Engineer: Our target is a Paenibacillaceae protein containing an intracellular proteinase inhibitor BsuPI domain, and our binder is a nanobody.

The target sequence, possibly just one domain of the protein: MNLDYEAKVVFIPETGKRGERVTMKVDYENVDPSESDRSVLRISEYGIYDVMKKEGDRSFSWSYSIPWEAPLRTYEIEVYVLDAQGNKGPIQSVRYQVSG

The starting nanobody: EVQLLESGGGLVQPGGSLRLSCAASGFTISEAFMSWVRQAPGKGPEWVSAIYVYSGSTDYADSVKGRFTISRDNSKNTLYLQMNSLRAEDTAVYYCAKYEYRRGDSYYYRGQGTLVTVSS

This is the structural model for those sequences.
Amino acid sequence: MNLDYEAKVVFIPETGKRGERVTMKVDYENVDPSESDRSVLRISEYGIYDVMKKEGDRSFSWSYSIPWEAPLRTYEIEVYVLDAQGNKGPIQSVRYQVSG
Amino acid sequence: EVQLLESGGGLVQPGGSLRLSCAASGFTISEAFMSWVRQAPGKGPEWVSAIYVYSGSTDYADSVKGRFTISRDNSKNTLYLQMNSLRAEDTAVYYCAKYEYRRGDSYYYRGQGTLVTVSS
Repeated sequence: MNLDYEAKVVFIPETGKRGERVTMKVDYENVDPSESDRSVLRISEYGIYDVMKKEGDRSFSWSYSIPWEAPLRTYEIEVYVLDAQGNKGPIQSVRYQVSG
Repeated sequence: EVQLLESGGGLVQPGGSLRLSCAASGFTISEAFMSWVRQAPGKGPEWVSAIYVYSGSTDYADSVKGRFTISRDNSKNTLYLQMNSLRAEDTAVYYCAKYEYRRGDSYYYRGQGTLVTVSS
């Protein structure tokens, strides 16, 4: 697996409010499609771990309805690839603001 | 089986203090995102405070910051909310909540709630 891969992440909407649905889209660059079998999303402070929906060879999405219980702050969200053998790539971190 | 049992509510005068307790069973409290949520009559739920998984870091709504303190006792599997300098607007039913992620959605467990009334 190329350890220099990059995750390009887009959130729709770019910032969130409680009660809204957010979609995170991830495109991995510099990874062989055979080594990007799955993408994992992790938000450790909330105990969240999930396998993202595969949209293409290196493209993944995740959608989530922001609960009323969510603290109003910026969240650190981690993503990484898994290959077919379950080998984990380097963790990429992005930030997402929940403002209202 | 997740169970949460809140206690410690009551009638208190403005400026007073109360400590709420939440006894948890069916899971280890330090392994869950735990929060206090309150609901005043005629209003939607309002997040009050949270304690984060593993780190034990705490967070508060601006309306209670500096007056309320969330804590947990892992040996008793119990969550607490110390409420000081209470105001009439703090009157609400207070719920202890355990967050559980389900794919694409959120889910939380809560107890029956405990009523806090702040009145002169």

What is the site like?

Analyst: It spans the target's helical Ser44 to Tyr46, strands carrying Ile48, Asp50 and Tyr64, and a loop from Pro67 to Arg73. Numbering is sequential along each chain, with no antibody scheme. Every structure and change in binding we discuss is computed rather than measured.

Engineer: Does V53I, in CDR2, cost us anything in binding to the target?

Analyst: No, it gains predicted binding and becomes our baseline. The starting nanobody has no reliable placement, so valine's contacts are unknown. Ile53 rests against the target's Glu45 and Tyr46, with backbone hydrogen bonding to Glu45. Isoleucine keeps valine's branching and adds a carbon, which may improve the fit against the helix.

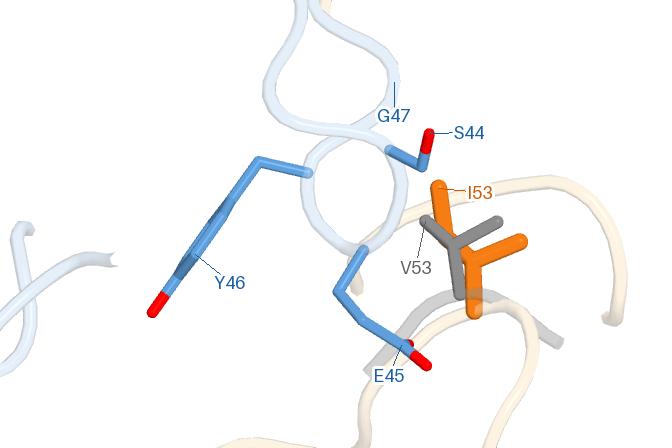
V53I is shown with the old side chain gray, the new one orange, and target residues Ser44 to Gly47 blue. Only one of the repeated predictions is pictured each time, with dashes for its possible hydrogen bonds; only those that persist from model to model count as bonds in the text.

Engineer: I need a binder at least as good as the baseline. Does Y52F, in CDR2, clear that bar?

Analyst: No, it is predicted to fall short. Tyr52 touches the target's Glu45 and Tyr46 and hydrogen-bonds to the latter. Phenylalanine lacks the hydroxyl, so losing that bond is a plausible cause, though the new pose is uncertain.

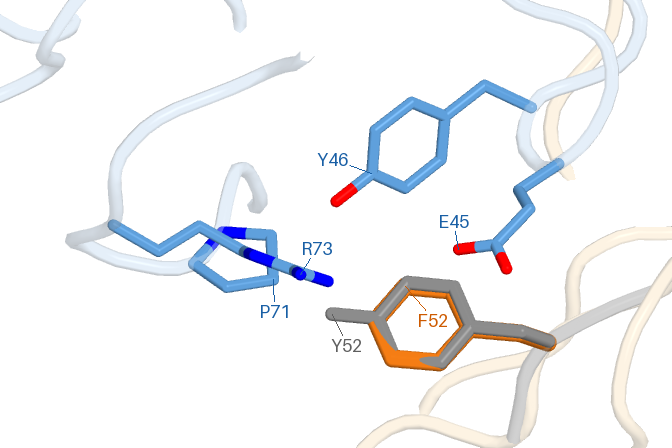
Y52F is shown beside the target's Glu45, Tyr46, Pro71 and Arg73.

Engineer: I'd welcome your opinion on whether I53N pushes affinity up or down.

Analyst: Far down, in the prediction. Ile53 lies against the target's Glu45 and Tyr46, while the asparagine design finds no dependable pose. A polar amide probably replaces that nonpolar surface poorly.

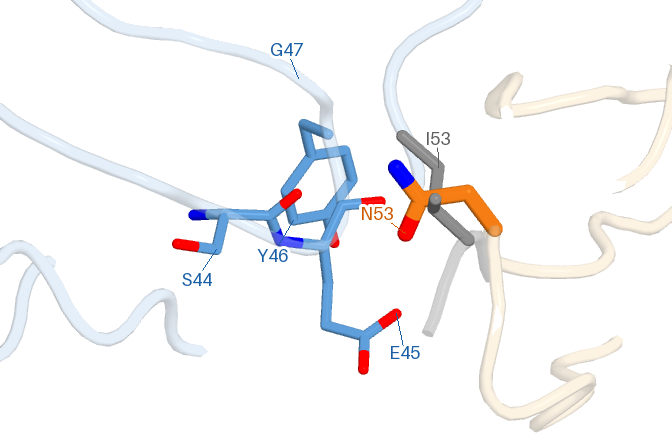
I53N is laid onto the baseline pose near target residues Ser44 to Gly47.

Engineer: Does S106Y, in CDR3, cost us any binding?

Analyst: Yes, a large loss is predicted. Ser106 sits against the target's Tyr64, and with tyrosine the complex becomes uncertain. There may be too little room for a ring.

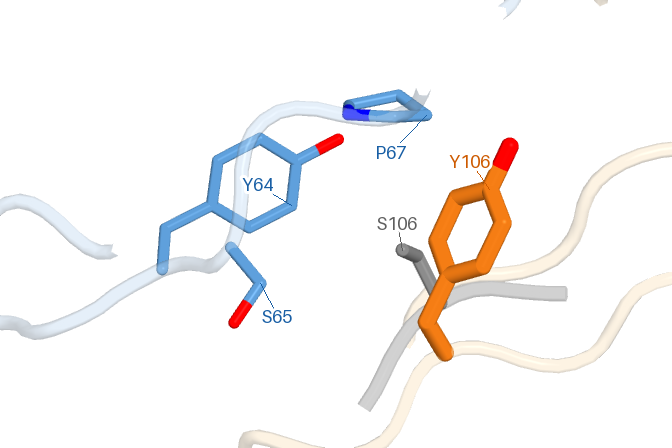
S106Y appears with the target's Tyr64, Ser65 and Pro67.

Engineer: Is F33I, in CDR1, at least as good as the baseline?

Analyst: No, it is expected to fall far short. Phe33 contacts the target's Tyr46 and Pro71, whereas the isoleucine design cannot be placed reliably. Tyrosine and proline both pair well with aromatic faces, which isoleucine presumably cannot imitate.

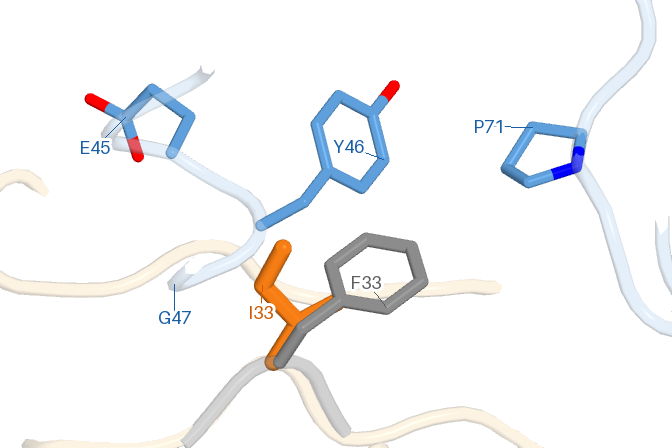
F33I is laid onto the baseline pose near the target's Tyr46 and Pro71.

Engineer: Which way does Y52F together with Y108T, in CDR3, push affinity?

Analyst: Neither direction, the prediction suggests, so the baseline stays. Phe52 keeps the target's Glu45 but trades Tyr46 for Pro71 and Arg73. Tyr108 touches the target's Pro67 and Glu69; Thr108 keeps only Glu69, adding a hydrogen bond to it.

Elsewhere, the binder's Val37 and Arg110 reach the target's Trp68, and binder Tyr99 reaches target Pro67, while binder Ile53 and Tyr54 lose some helix contacts. Since Y52F alone is unfavorable, Y108T seems to compensate, perhaps by shifting contact toward the loop.

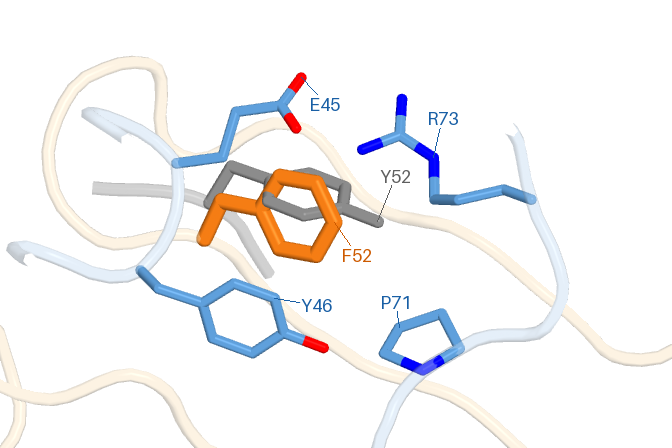
The Y52F edit of this pair appears with the target's Glu45, Tyr46, Pro71 and Arg73.

Engineer: Do S55H in CDR2 and R103M in CDR3 together cost us anything?

Analyst: Yes, predicted binding drops sharply. Ser55 hydrogen-bonds to the target's Glu45, and Arg103 forms a salt bridge with the target's Asp50. The new design has no trustworthy pose. Histidine may crowd the first acid and methionine cannot pair with the second, but their effects cannot be separated here.

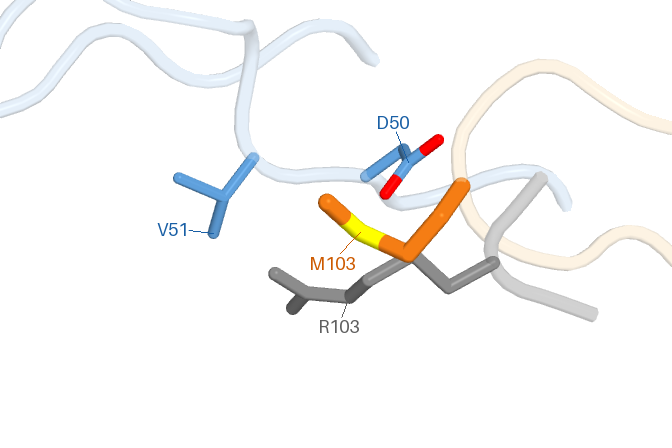
The R103M edit of this pair appears with the target's Asp50 and Val51.

Engineer: Does Y108D clear the bar set by the baseline?

Analyst: No, it misses by a wide predicted margin. Tyr108 leans on the target's Pro67 and Glu69, and aspartate leaves the placement unresolved. Repulsion from that glutamate is a likely reason.

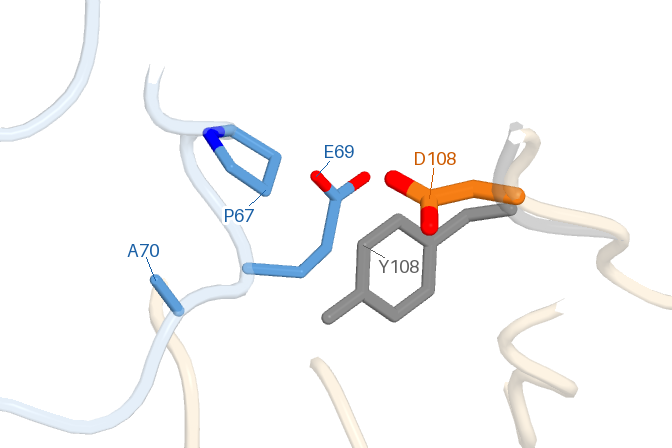
Y108D is laid onto the baseline pose near the target's Pro67, Glu69 and Ala70.

Engineer: In your view, does R103G move affinity up or down?

Analyst: Steeply down, as modelled, and no clear pose emerges. Glycine has no side chain to replace arginine's packing and salt bridge with the target's Asp50, and it may also loosen CDR3.

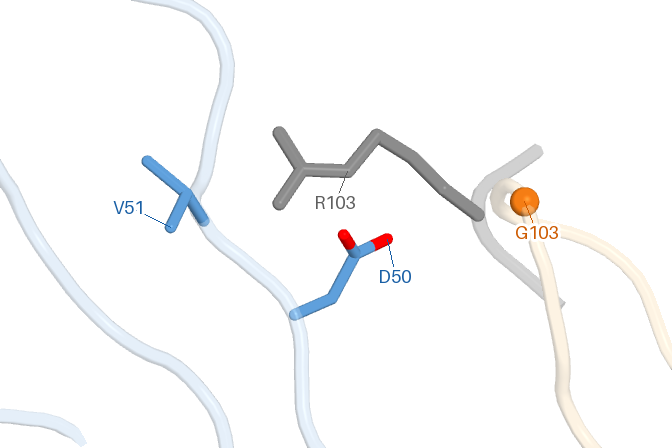
R103G is shown beside the target's Asp50 and Val51.

Engineer: Is there a binding cost to Y54W, in CDR2?

Analyst: Yes, binding is predicted to weaken. Tyr54 lies along the target's Ser44 and Glu45, with a backbone hydrogen bond to Glu45. Tryptophan's contacts are uncertain, but its larger ring system may fit the helix less well.

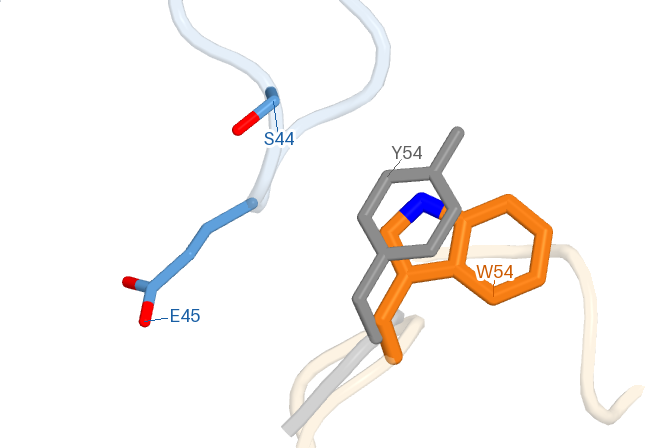
Y54W appears with the target's Ser44 and Glu45.

Engineer: I need to match the baseline at least. Does S55D manage that?

Analyst: No, its computed binding falls far short. Ser55 hydrogen-bonds to the target's Glu45, while the aspartate design has no settled pose. Replacing a hydroxyl with a negative charge beside that acid probably turns attraction into repulsion.

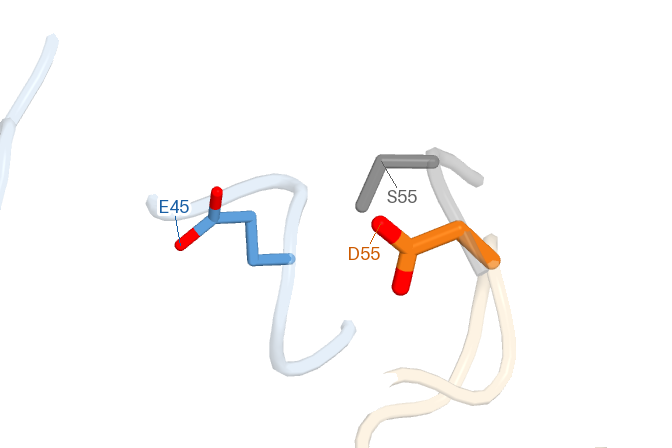
S55D is shown beside the target's Glu45.

Engineer: What is your opinion of Y52F with I53G: up or down?

Analyst: Far down in predicted affinity. Tyr52 and Ile53 both contact the target's Glu45 and Tyr46, and their replacements yield no reliable complex. The loss exceeds that of Y52F alone, suggesting that glycine adds harm through lost packing or a looser backbone.

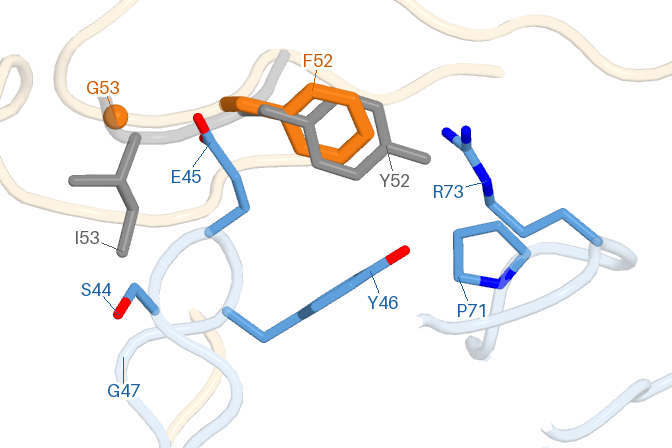
Y52F and I53G are laid onto the baseline pose near the target's Glu45, Tyr46, Pro71 and Arg73.

Engineer: Does F33Y cost us anything?

Analyst: No cost; predicted binding holds about level, and the baseline stays. Tyr33 keeps phenylalanine's contact with the target's Tyr46 but loses Pro71, and the binder's Tyr52 loses its hydrogen bond to Tyr46. Keeping a similar ring appears sufficient, though the contacts don't explain why those losses are tolerated.

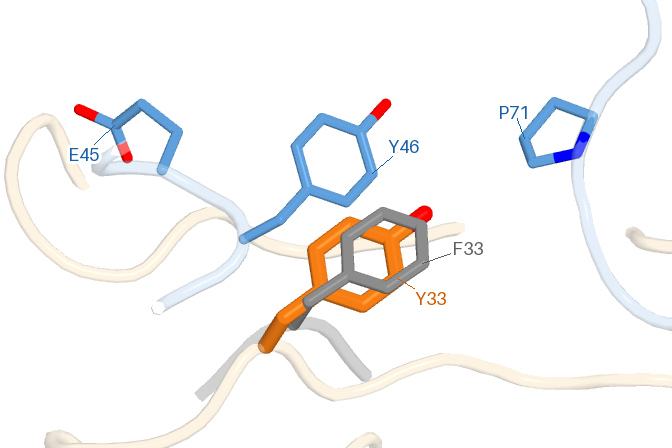
F33Y appears with the target's Glu45, Tyr46 and Pro71.

Engineer: Does I53E with Y54D measure up to the baseline?

Analyst: No, it is predicted to be much weaker. Ile53 and Tyr54 together cover the target's Ser44 to Tyr46, and the acidic pair cannot be placed with confidence. Lost packing and repulsion from the target's Glu45 could both contribute, with neither edit isolated.

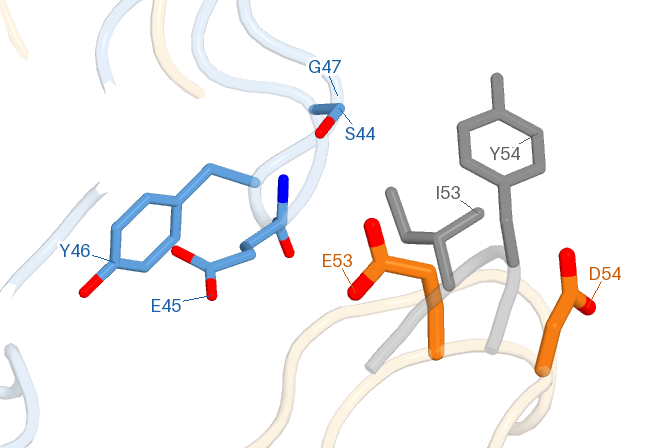
I53E and Y54D are shown beside target residues Ser44 to Gly47.

Engineer: Would you say Y99I, in CDR3, raises or lowers affinity?

Analyst: It lowers modelled affinity greatly. Tyr99 touches the target's Ile48 and hydrogen-bonds to its Tyr64, while isoleucine leaves the pose in doubt. The shorter side chain, lacking both ring and hydroxyl, probably cannot span that gap.

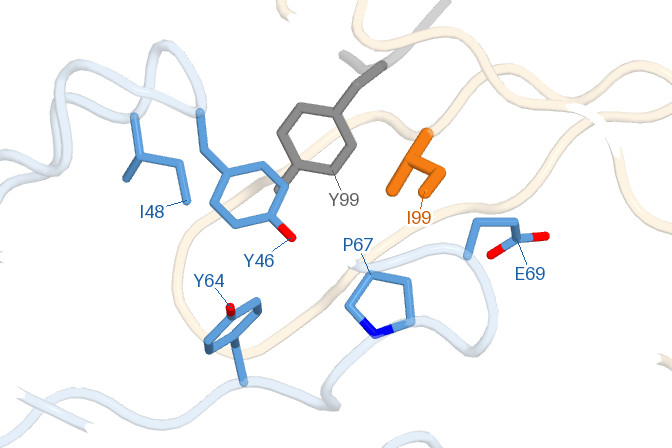
Y99I appears with the target's Tyr46, Ile48, Tyr64, Pro67 and Glu69.

Engineer: Do we give up any binding with F33W?

Analyst: Yes, a great deal in the prediction. Phe33 fits against the target's Tyr46 and Pro71, but tryptophan gives no convincing arrangement. With tyrosine tolerated and isoleucine disfavored, this spot seems to need an aromatic ring of limited size.

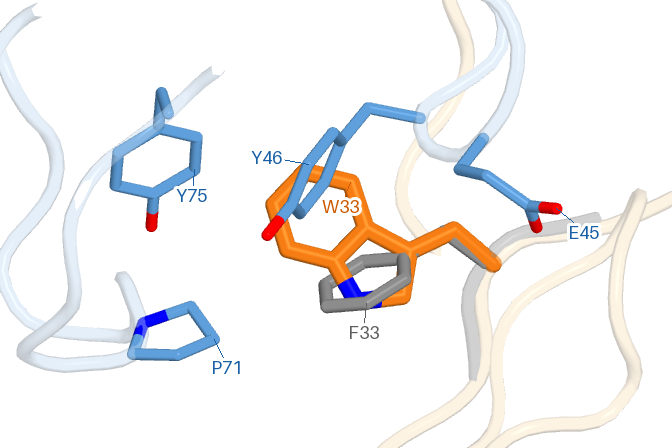
F33W is laid onto the baseline pose near the target's Glu45, Tyr46, Pro71 and Tyr75.

Engineer: Does I29V in CDR1, combined with R103H, clear our bar?

Analyst: Yes, it is predicted to surpass the baseline, and both edits carry forward. Neither isoleucine nor valine at binder position 29 contacts the target consistently. His103 stays against the target's Asp50, replacing arginine's salt bridge with a hydrogen bond. A compact polar partner may suit that acid, but valine could also help indirectly, so neither edit earns sole credit.

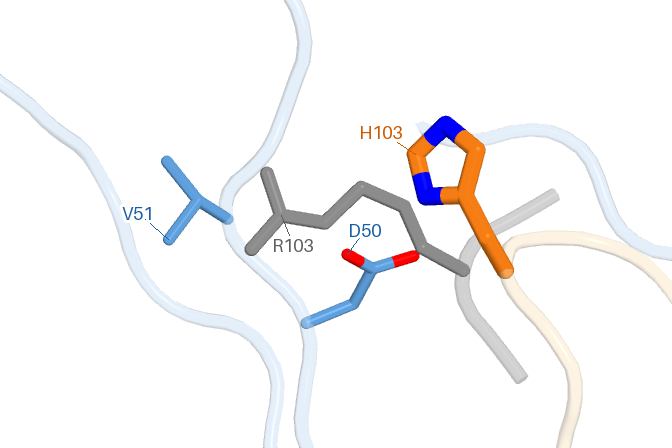
The R103H edit of this pair appears with the target's Asp50 and Val51.

Engineer: I'd welcome your view on whether Y108I pushes affinity up or down from that baseline.

Analyst: Up, by a large predicted margin, and it becomes the baseline. Ile108 touches the target's Pro67 and Glu69, just as tyrosine does, so the contact changes lie elsewhere. The binder's framework Pro45 now meets the target's Trp68. Binder Tyr99 leaves the target's Ile48 and Tyr64 to rest against Glu69 and hydrogen-bond to its backbone, while binder Ile53 loses target Tyr46. A smaller nonpolar side chain may let the target's loop settle closer to the nanobody.

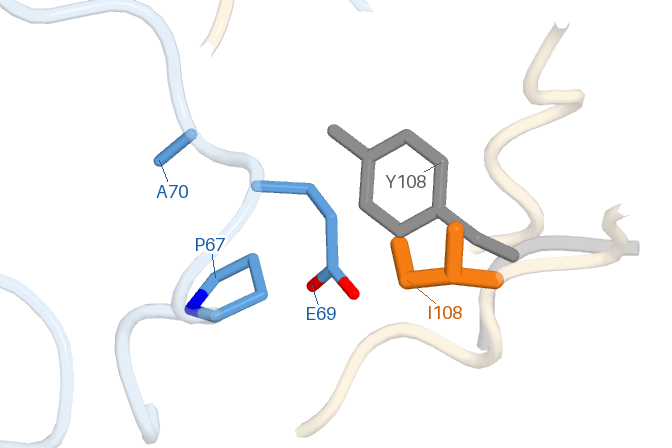
Y108I is shown beside the target's Pro67, Glu69 and Ala70.

Engineer: Which design is best overall?

Analyst: The one carrying I29V, V53I, R103H and Y108I. Its predicted binding is far better than the start's, and its interface is modelled with confidence.

Its sequence: EVQLLESGGGLVQPGGSLRLSCAASGFTVSEAFMSWVRQAPGKGPEWVSAIYIYSGSTDYADSVKGRFTISRDNSKNTLYLQMNSLRAEDTAVYYCAKYEYRHGDSYIYRGQGTLVTVSS

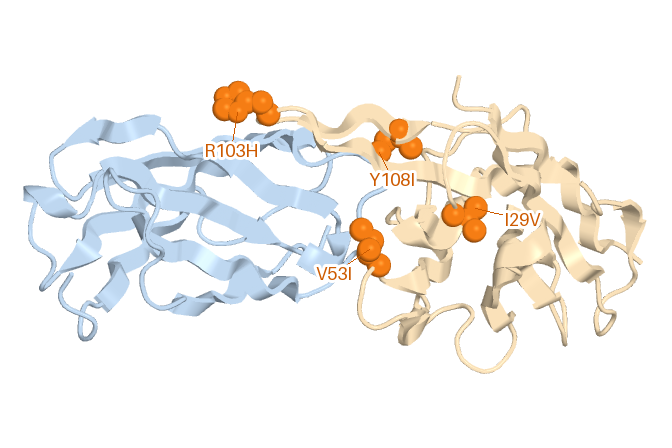
The final complex shows the target pale blue, the binder pale orange, and side chains that differ from the start as orange spheres.

Engineer: What does this target want from a binder?

Analyst: At the target's helix, the predictions favor the binder's Tyr52, Ile53 and Tyr54 for packing and hydrogen bonding, with small, polar Ser55 beside target Glu45. Binder position 33 suits phenylalanine or tyrosine.

Along the strands, they favor small Ser106 against the target's Tyr64 and a hydrogen-bond donor at binder position 103 for the target's Asp50, with histidine assessed only alongside Val29. At the target's loop, they favor the binder's compact, nonpolar Ile108 and long, hydroxyl-bearing Tyr99. The binder's Trp47 and Asp59 also meet that loop, and its Tyr101 covers the strands, though no edit tests them.

The predictions argue against acids facing the target's Glu45 or Glu69. On the binder, they also disfavor tryptophan at 33 or 54, tyrosine at 106, isoleucine at 33 or 99, asparagine at 53, and glycine at 53 or 103.